Fitting a helical minibinder to a Knr4/Smi1-like protein

The surface this binder covers mixes aromatic and aliphatic side chains with a short glycine loop and scattered charges. It belongs to a Knr4/Smi1-like domain-containing protein from an Acidobacteriota bacterium, and the 89-residue binder lies against it with its second and third helices. Every structure and binding outcome here comes from computation, and nothing has been measured.

The target: MTANTRNFQPNASASRQALASLRAGLPKRLPERYMAFLGRANGGEGFIGERYVRLWRAEELIEVNRGYNVTEFSPNLFLIGTDGGGEAYAFDVSANDPTVFEVPFIGMPSDARAIADSFDSFVAALNIQTEQGQ

The starting binder: SLKEFFEELKEFINEYVKELEKGAENGDPDRMDKYKEDLYKDVRKGLVKVNNKGFSEKELKILKKLVRLFIKAKFYKIPRKLAKKKKKQ

Backbone model:
């Protein structure tokens, strides 16, 4: 029996307007690989192992990052999602295909833990359907 | 004292954990994100007040680490509860 369960359930692509608003509302460019991802899937939810991963929509990103005061603590850190609990998923905006970190919402950027060596590999890990169908 | 302030923060955090657990059981991540954002804003306001009471930088780092570890321990099950609800939907 094969459960064709996807690890990641993407939202529809971000609209041109959502991407333009995101670019206009931020002082620094976001990594090209992440912006390309939003153009294909406007966030979604999935899993890495048993850990839940929610990736926020383009329309949410500025407000969420502002709400957690991210730039006051780490000017190049950008949050892209959450485990549904106390950890955020994040990267450094200066890289084109950045390492993805799990970062505590309290105390960031301290105790950041790399969970993928690049954004592309992070997305690939989310697409694992079953351990046997990788 | 730092210990007394940490105990007050723990009680405050526990109140939010109850709301996050309800959100996870209902499969409502948008509402959970709002509660979590509010919690972290309030925790940060509390830590600013501690800083203004003359605790050292080292004491503040210790308090932040203790708060983070407490949150991590309390939030441990929430992602799994949300995952179980979402898989049933």
């Amino acid at each position: 029996m094969t459960a064709n369960t996807r690890n990641f359930q993407p939202n529809a692509s971000a609209s041109r307007q959502a991407l333009a608003s995101l670019r206009a509302g931020l002082p620094k460019r976001l990594p090209e690989r992440y912006m390309a991802f939003l153009g294909r899937a406007n966030g979604g939810e999935g899993f890495i192992g048993e850990r839940y991963v929610r990736l926020w929509r383009a329309e949410e990103l500025i407000e969420v990052n502002r709400g957690y005061n991210v730039t006051e603590f780490s000017p190049n850190l950008f949050l892209i999602g959450t485990d549904g609990g106390g950890e955020a998923y994040a990267f450094d905006v200066s890289a084109n295909d950045p390492t993805v970190f799990e970062v505590p919402f309290i105390g960031m950027p301290s105790d950041a833990r790399a969970i993928a060596d690049s954004f592309d590999s992070f997305v690939a890990a989310l697409n694992i359907q079953t351990e046997q169908g990788q | 004292s730092l210990k007394e302030f940490f105990e007050e923060l723990k009680e405050f955090i526990n109140e939010y954990v109850k709301e996050l657990e309800k959100g996870a059981e209902n499969g409502d991540p948008d509402r959970m994100d709002k509660y979590k954002e509010d919690l972290y804003k309030d925790v940060r306001k509390g830590l600013v007040k501690v800083n203004n009471k003359g605790f050292s930088e080292k004491e503040l780092k210790i308090l932040k680490k203790l708060v983070r570890l407490f949150i991590k321990a309390k939030f441990y099950k929430i992602p799994r509860k949300l995952a179980k609800k979402k898989k049933k939907q």

Each candidate edits the working design, the best binder so far, and is compared with it.

What does Arg68Asn do in the binder's third helix? Computed binding goes down. The arginine lies against the target's Pro104 and Ile106 and forms a salt bridge with Asp111. Asparagine is shorter and neutral, so it probably cannot do both jobs, though the candidate's placement is too uncertain to tell.

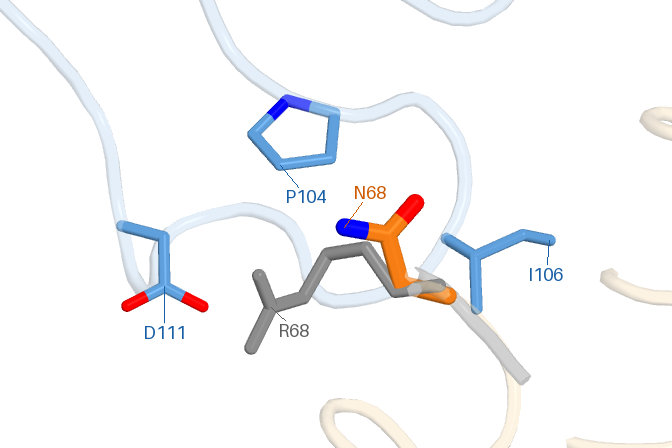
Arg68Asn near the target's Pro104, Ile106 and Asp111, with the old side chain gray, the new one orange and target residues blue. In every panel, a dashed line is a polar contact in that particular model; the text follows the consensus of the predictions, so the two can differ.

How does Asp30Phe, in the second helix, fare? It is predicted to bind far worse, with no reliable docking. The aspartate pairs with the target's Arg54, although it also sits near the like-charged Glu60. A nonpolar ring seems ill suited to such charged surroundings.

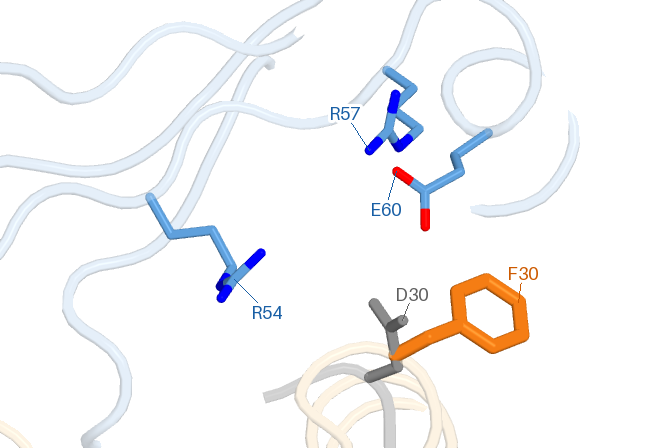
Asp30Phe with the target's Arg54, Arg57 and Glu60.

What about Leu82Met with Lys87Tyr, near the binder's tail? The pair underperforms in silico. Leu82 originally rests on the target's Tyr52 and Lys87 on its Phe47. The new contacts are unresolved, and neither edit can be blamed alone.

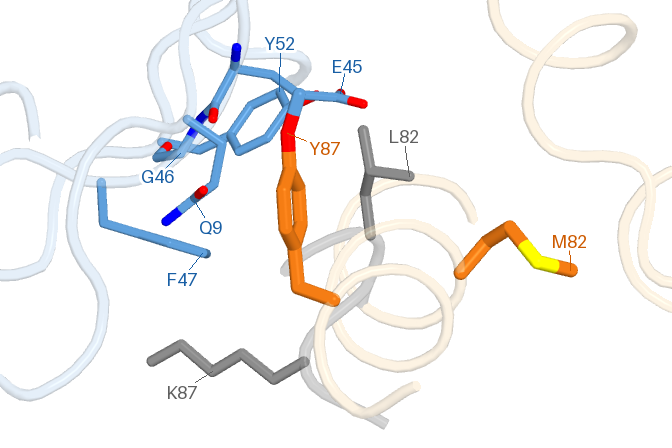
Leu82Met and Lys87Tyr with the target's Glu45, Phe47 and Tyr52.

And Pro79Val with Leu82Trp? This combination is expected to hurt. It replaces a rigid proline touching the target's Asp83 and puts a much bulkier residue where leucine meets Tyr52. Either could disturb the third helix's fit, but no trustworthy arrangement emerges to settle it.

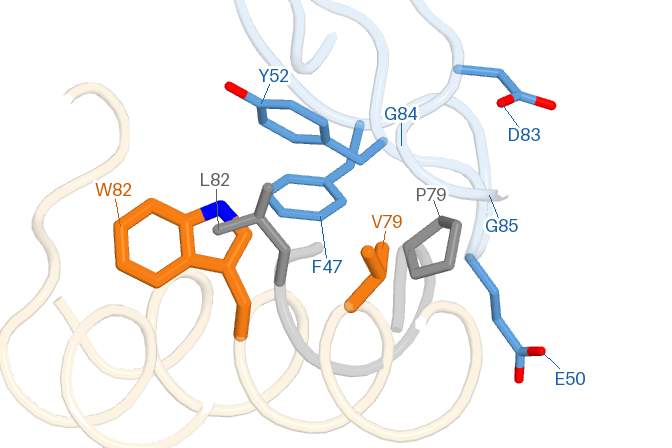
Pro79Val and Leu82Trp with the target's Phe47, Tyr52 and Asp83.

What happens with Asp33Ser? Computed binding drops sharply, and the binder's position becomes uncertain. From the second helix, Asp33 makes a salt bridge to the target's Arg54 and a hydrogen bond to Trp56. Serine can still hydrogen bond, so the missing charge and reach are the likely problem.

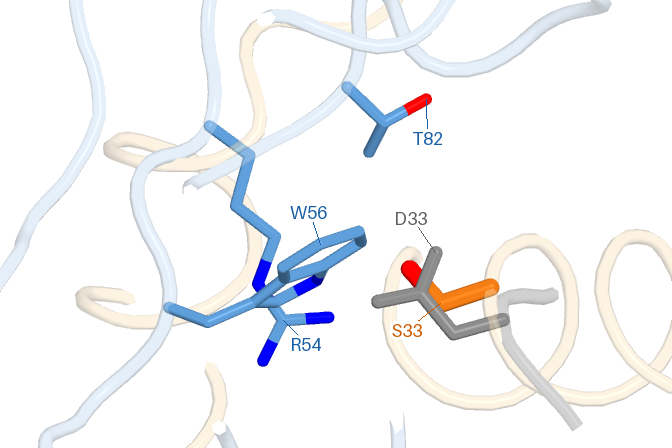
Asp33Ser, laid onto the earlier design's pose, with the target's Arg54, Trp56 and Thr82.

How does the third helix take Ala83His? The candidate is predicted to bind worse. Alanine's methyl group sits against the target's Phe47, and a larger, polar ring may not fit there. Without a dependable pose, that remains a guess.

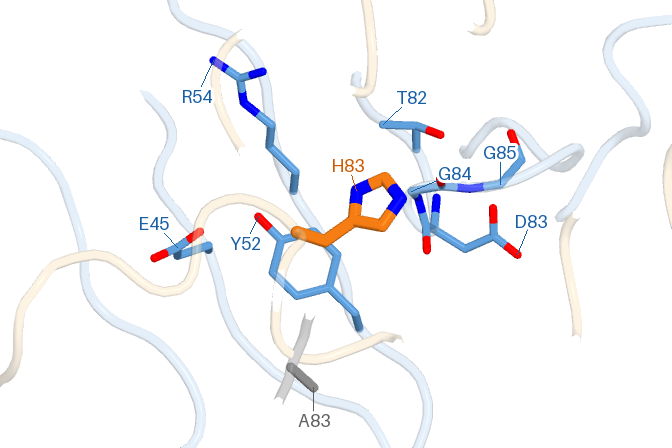
Ala83His, laid onto the earlier design's pose, with the target's Tyr52, Arg54 and Asp83.

What follows from Arg44Phe in the second helix? It underperforms badly in silico and finds no convincing placement. The arginine hydrogen bonds to the backbone of the target's Tyr68 and Phe105 while leaning on Tyr68 and Phe73. Phenylalanine might seem at home among these rings, but its side chain cannot make those bonds.

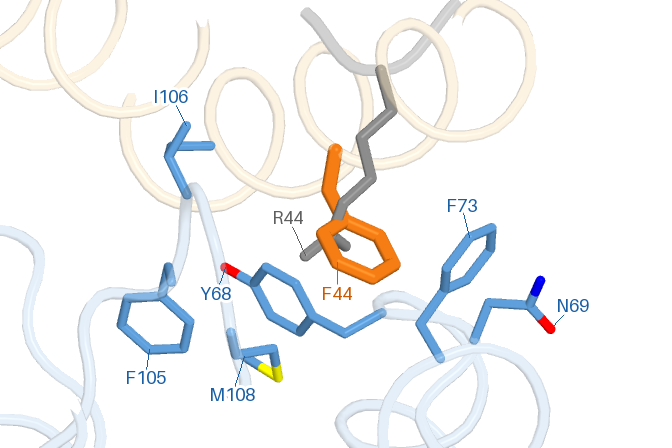
Arg44Phe among the target's Tyr68, Phe73 and Phe105.

What if Asp30Ile comes with Phe75Tyr? Computed binding falls a long way, again with an uncertain pose. Isoleucine gives up the charge facing the target's Arg54, and tyrosine adds a hydroxyl to the ring covering its Gly85 and Gly86. The echo of Asp30Phe points toward position 30, but the effects cannot be separated.

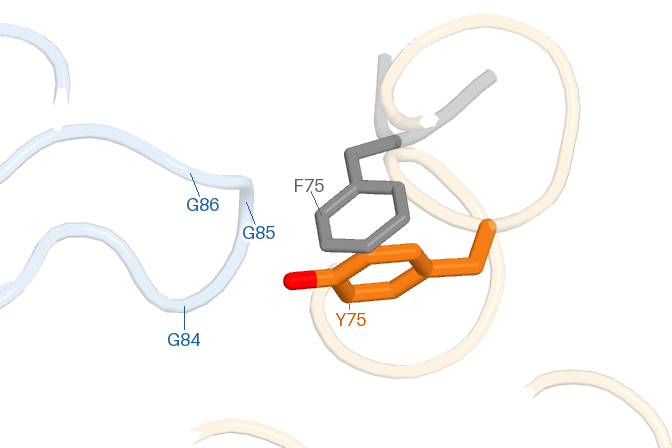
Phe75Tyr beside the target's Gly84, Gly85 and Gly86.

Where does Arg80Met lead? It is expected to hurt. This third-helix arginine forms a salt bridge with the target's Glu50. Methionine keeps a long, flexible chain without the charge, which plausibly explains the loss, though its own contacts cannot be established.

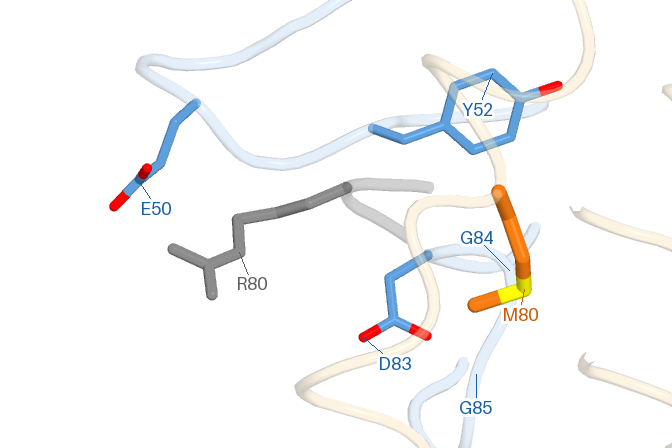
Arg80Met, laid onto the earlier design's pose, with the target's Glu50 and Tyr52.

How do Glu37Ile and Tyr40Val play out in the second helix? Together they outperform the start in silico and become the working design. Ile37 keeps glutamate's contact with the target's Gly67 and Tyr68, although a backbone hydrogen bond disappears. Val40 still meets the target's Tyr68 and Ile106 but no longer Phe105. Compact nonpolar side chains may suit this greasy patch, but the credit belongs to the pair.

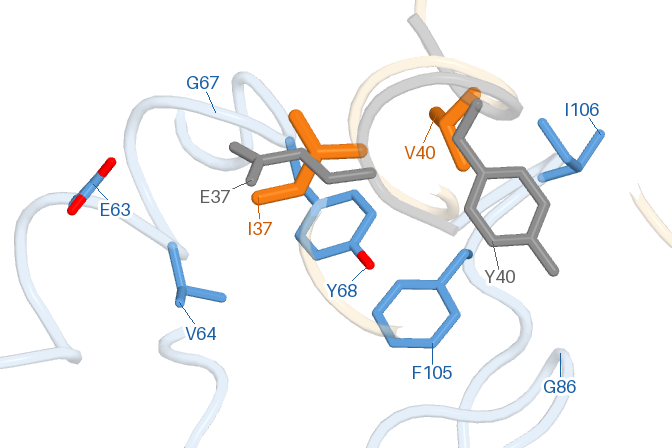
Glu37Ile and Tyr40Val with the target's Gly67, Tyr68, Phe105 and Ile106.

On that background, what do Arg44Met and Phe75Tyr do? The candidate is predicted to bind worse. Met44 still touches the target's Phe73 but loses the hydrogen bonds to the backbone of Tyr68 and Phe105. Tyr75 keeps the target's Gly85 and lets go of Gly86. Either may matter, though the lost bonds fit the lesson of Arg44Phe.

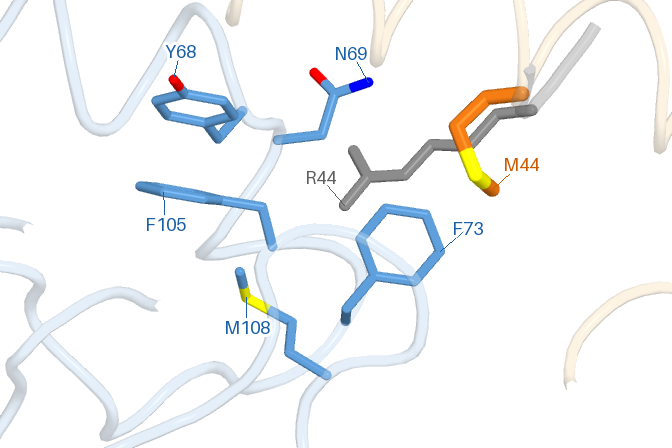
Arg44Met with the target's Tyr68, Phe73 and Phe105.

What about Val40Tyr alongside Arg68Asn? Computed binding stays about level, so the working design stands. The restored tyrosine regains the target's Phe105, while Asn68 keeps Ile106 but loses Gly107 and the Asp111 salt bridge. Since Arg68Asn alone was unfavorable earlier, the edits may offset each other, or Arg68 may matter less here. Either way, valine does not look essential.

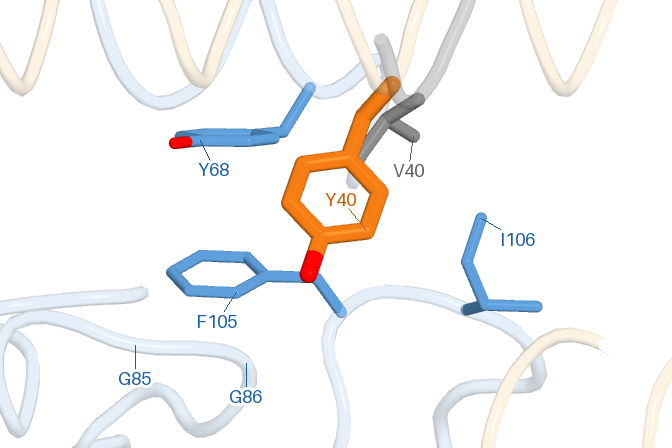
Val40Tyr with the target's Tyr68, Phe105 and Ile106.

What does the charge reversal Lys36Asp bring? It is expected to hurt greatly, leaving no credible docking. From the second helix, the lysine donates hydrogen bonds to the target's Thr82 and the backbone of Gly85. Aspartate is shorter and normally only accepts such bonds, so it probably cannot stand in.

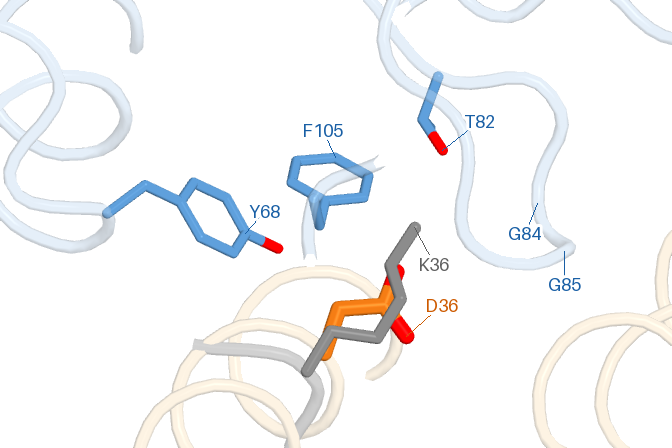
Lys36Asp with the target's Thr82, Gly84 and Gly85.

And Lys87Ala, at the end of the third helix? Computed binding goes up, and the edit joins the working design. The lysine's contact with the target's Phe47 vanishes, and alanine makes no lasting replacement. The binder's Pro79 moves from the target's Asp83 to Tyr52 and Gly84, while contacts with Trp56 and Ile106 loosen elsewhere. Trimming the lysine may let the helix resettle, but the contacts do not clearly explain the gain.

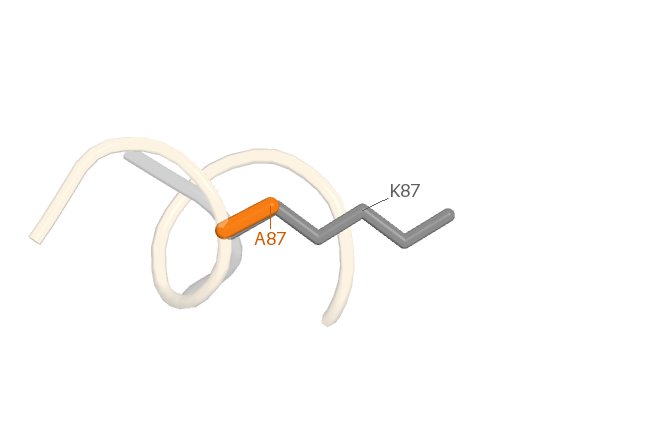
Lys87Ala, with the old binder laid onto the new pose and no target residue close enough to draw.

How does Lys86Glu fare next door? It underperforms in silico. Lys86 forms a salt bridge with the target's Glu45. Glutamate finds a new partner in the target's Arg6 but remains near Glu45, and that repulsion, with the original bridge gone, probably outweighs the new pairing.

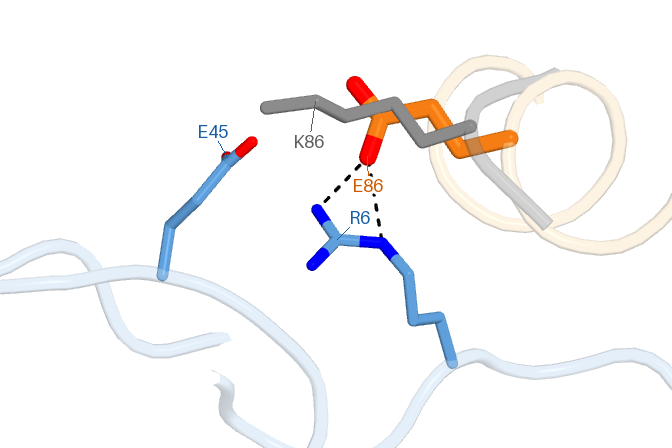
Lys86Glu with the target's Arg6 and Glu45.

What does Gly23Ala do in the first helix? It is predicted to bind far better and is carried forward. Neither residue keeps contact with the target, yet the binder shifts. Its Tyr76 settles on the target's Gly84 and Gly85, its Pro29 and Asp30 leave the target's Arg54, and its Lys36 ends up near that like charge. Alanine favors helices more than glycine does, so a steadier fold may be responsible.

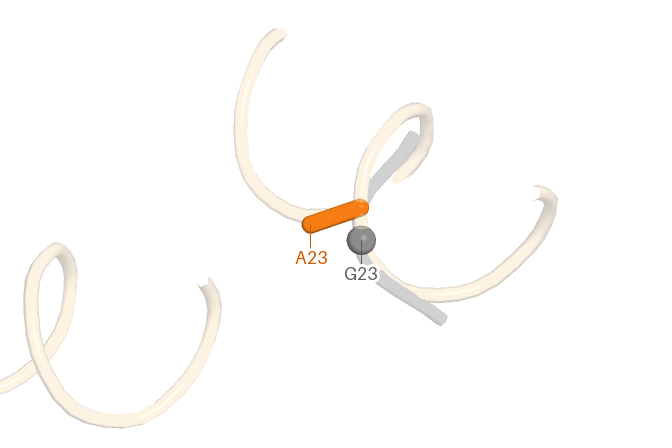
Gly23Ala, with the old binder laid onto the new pose and no target residue near enough to show.

That candidate is the best overall. It carries Gly23Ala, Glu37Ile, Tyr40Val and Lys87Ala, has a confidently modelled interface, and far outperforms the start in silico.

The final binder: SLKEFFEELKEFINEYVKELEKAAENGDPDRMDKYKIDLVKDVRKGLVKVNNKGFSEKELKILKKLVRLFIKAKFYKIPRKLAKKKAKQ

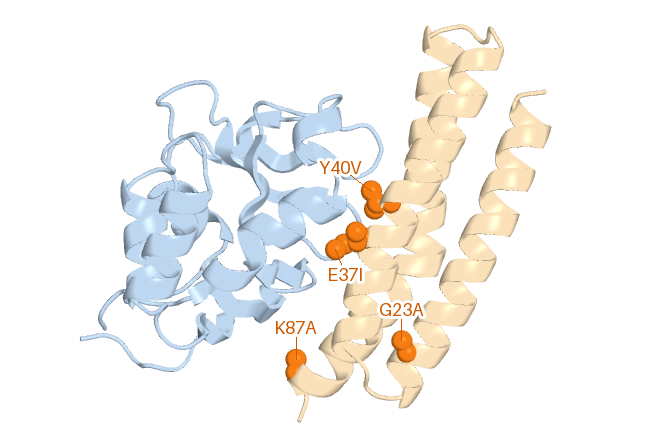
The whole final complex, with the target pale blue, the binder pale orange and side chains that differ from the start as orange spheres.

For this target, the predictions favor nonpolar side chains at binder positions 37, 40 and 43, covering the target's Tyr68, Phe105 and Ile106. Beside them they favor Arg44, which reaches the target's backbone where a hydrophobic substitute cannot. In the final model the binder's Tyr76 lies over the glycine loop, and its small Ala83 sits against the target's Phe47 and Tyr52.

Around this core they favor complementary charges: the binder's Asp33 for the target's Arg54, Arg80 and Lys84 for Glu50 and, less firmly, Arg68 for Asp111. Alanine is preferred at binder positions 23 and 87, even without steady contact. They argue against acids at 36 or 86, histidine at 83, and neutral replacements at 33, 44 or 80. Hydrophobic residues at 30 also look unfavorable, although that warning, like those for 36 and 86, rests on contacts from before the binder shifted.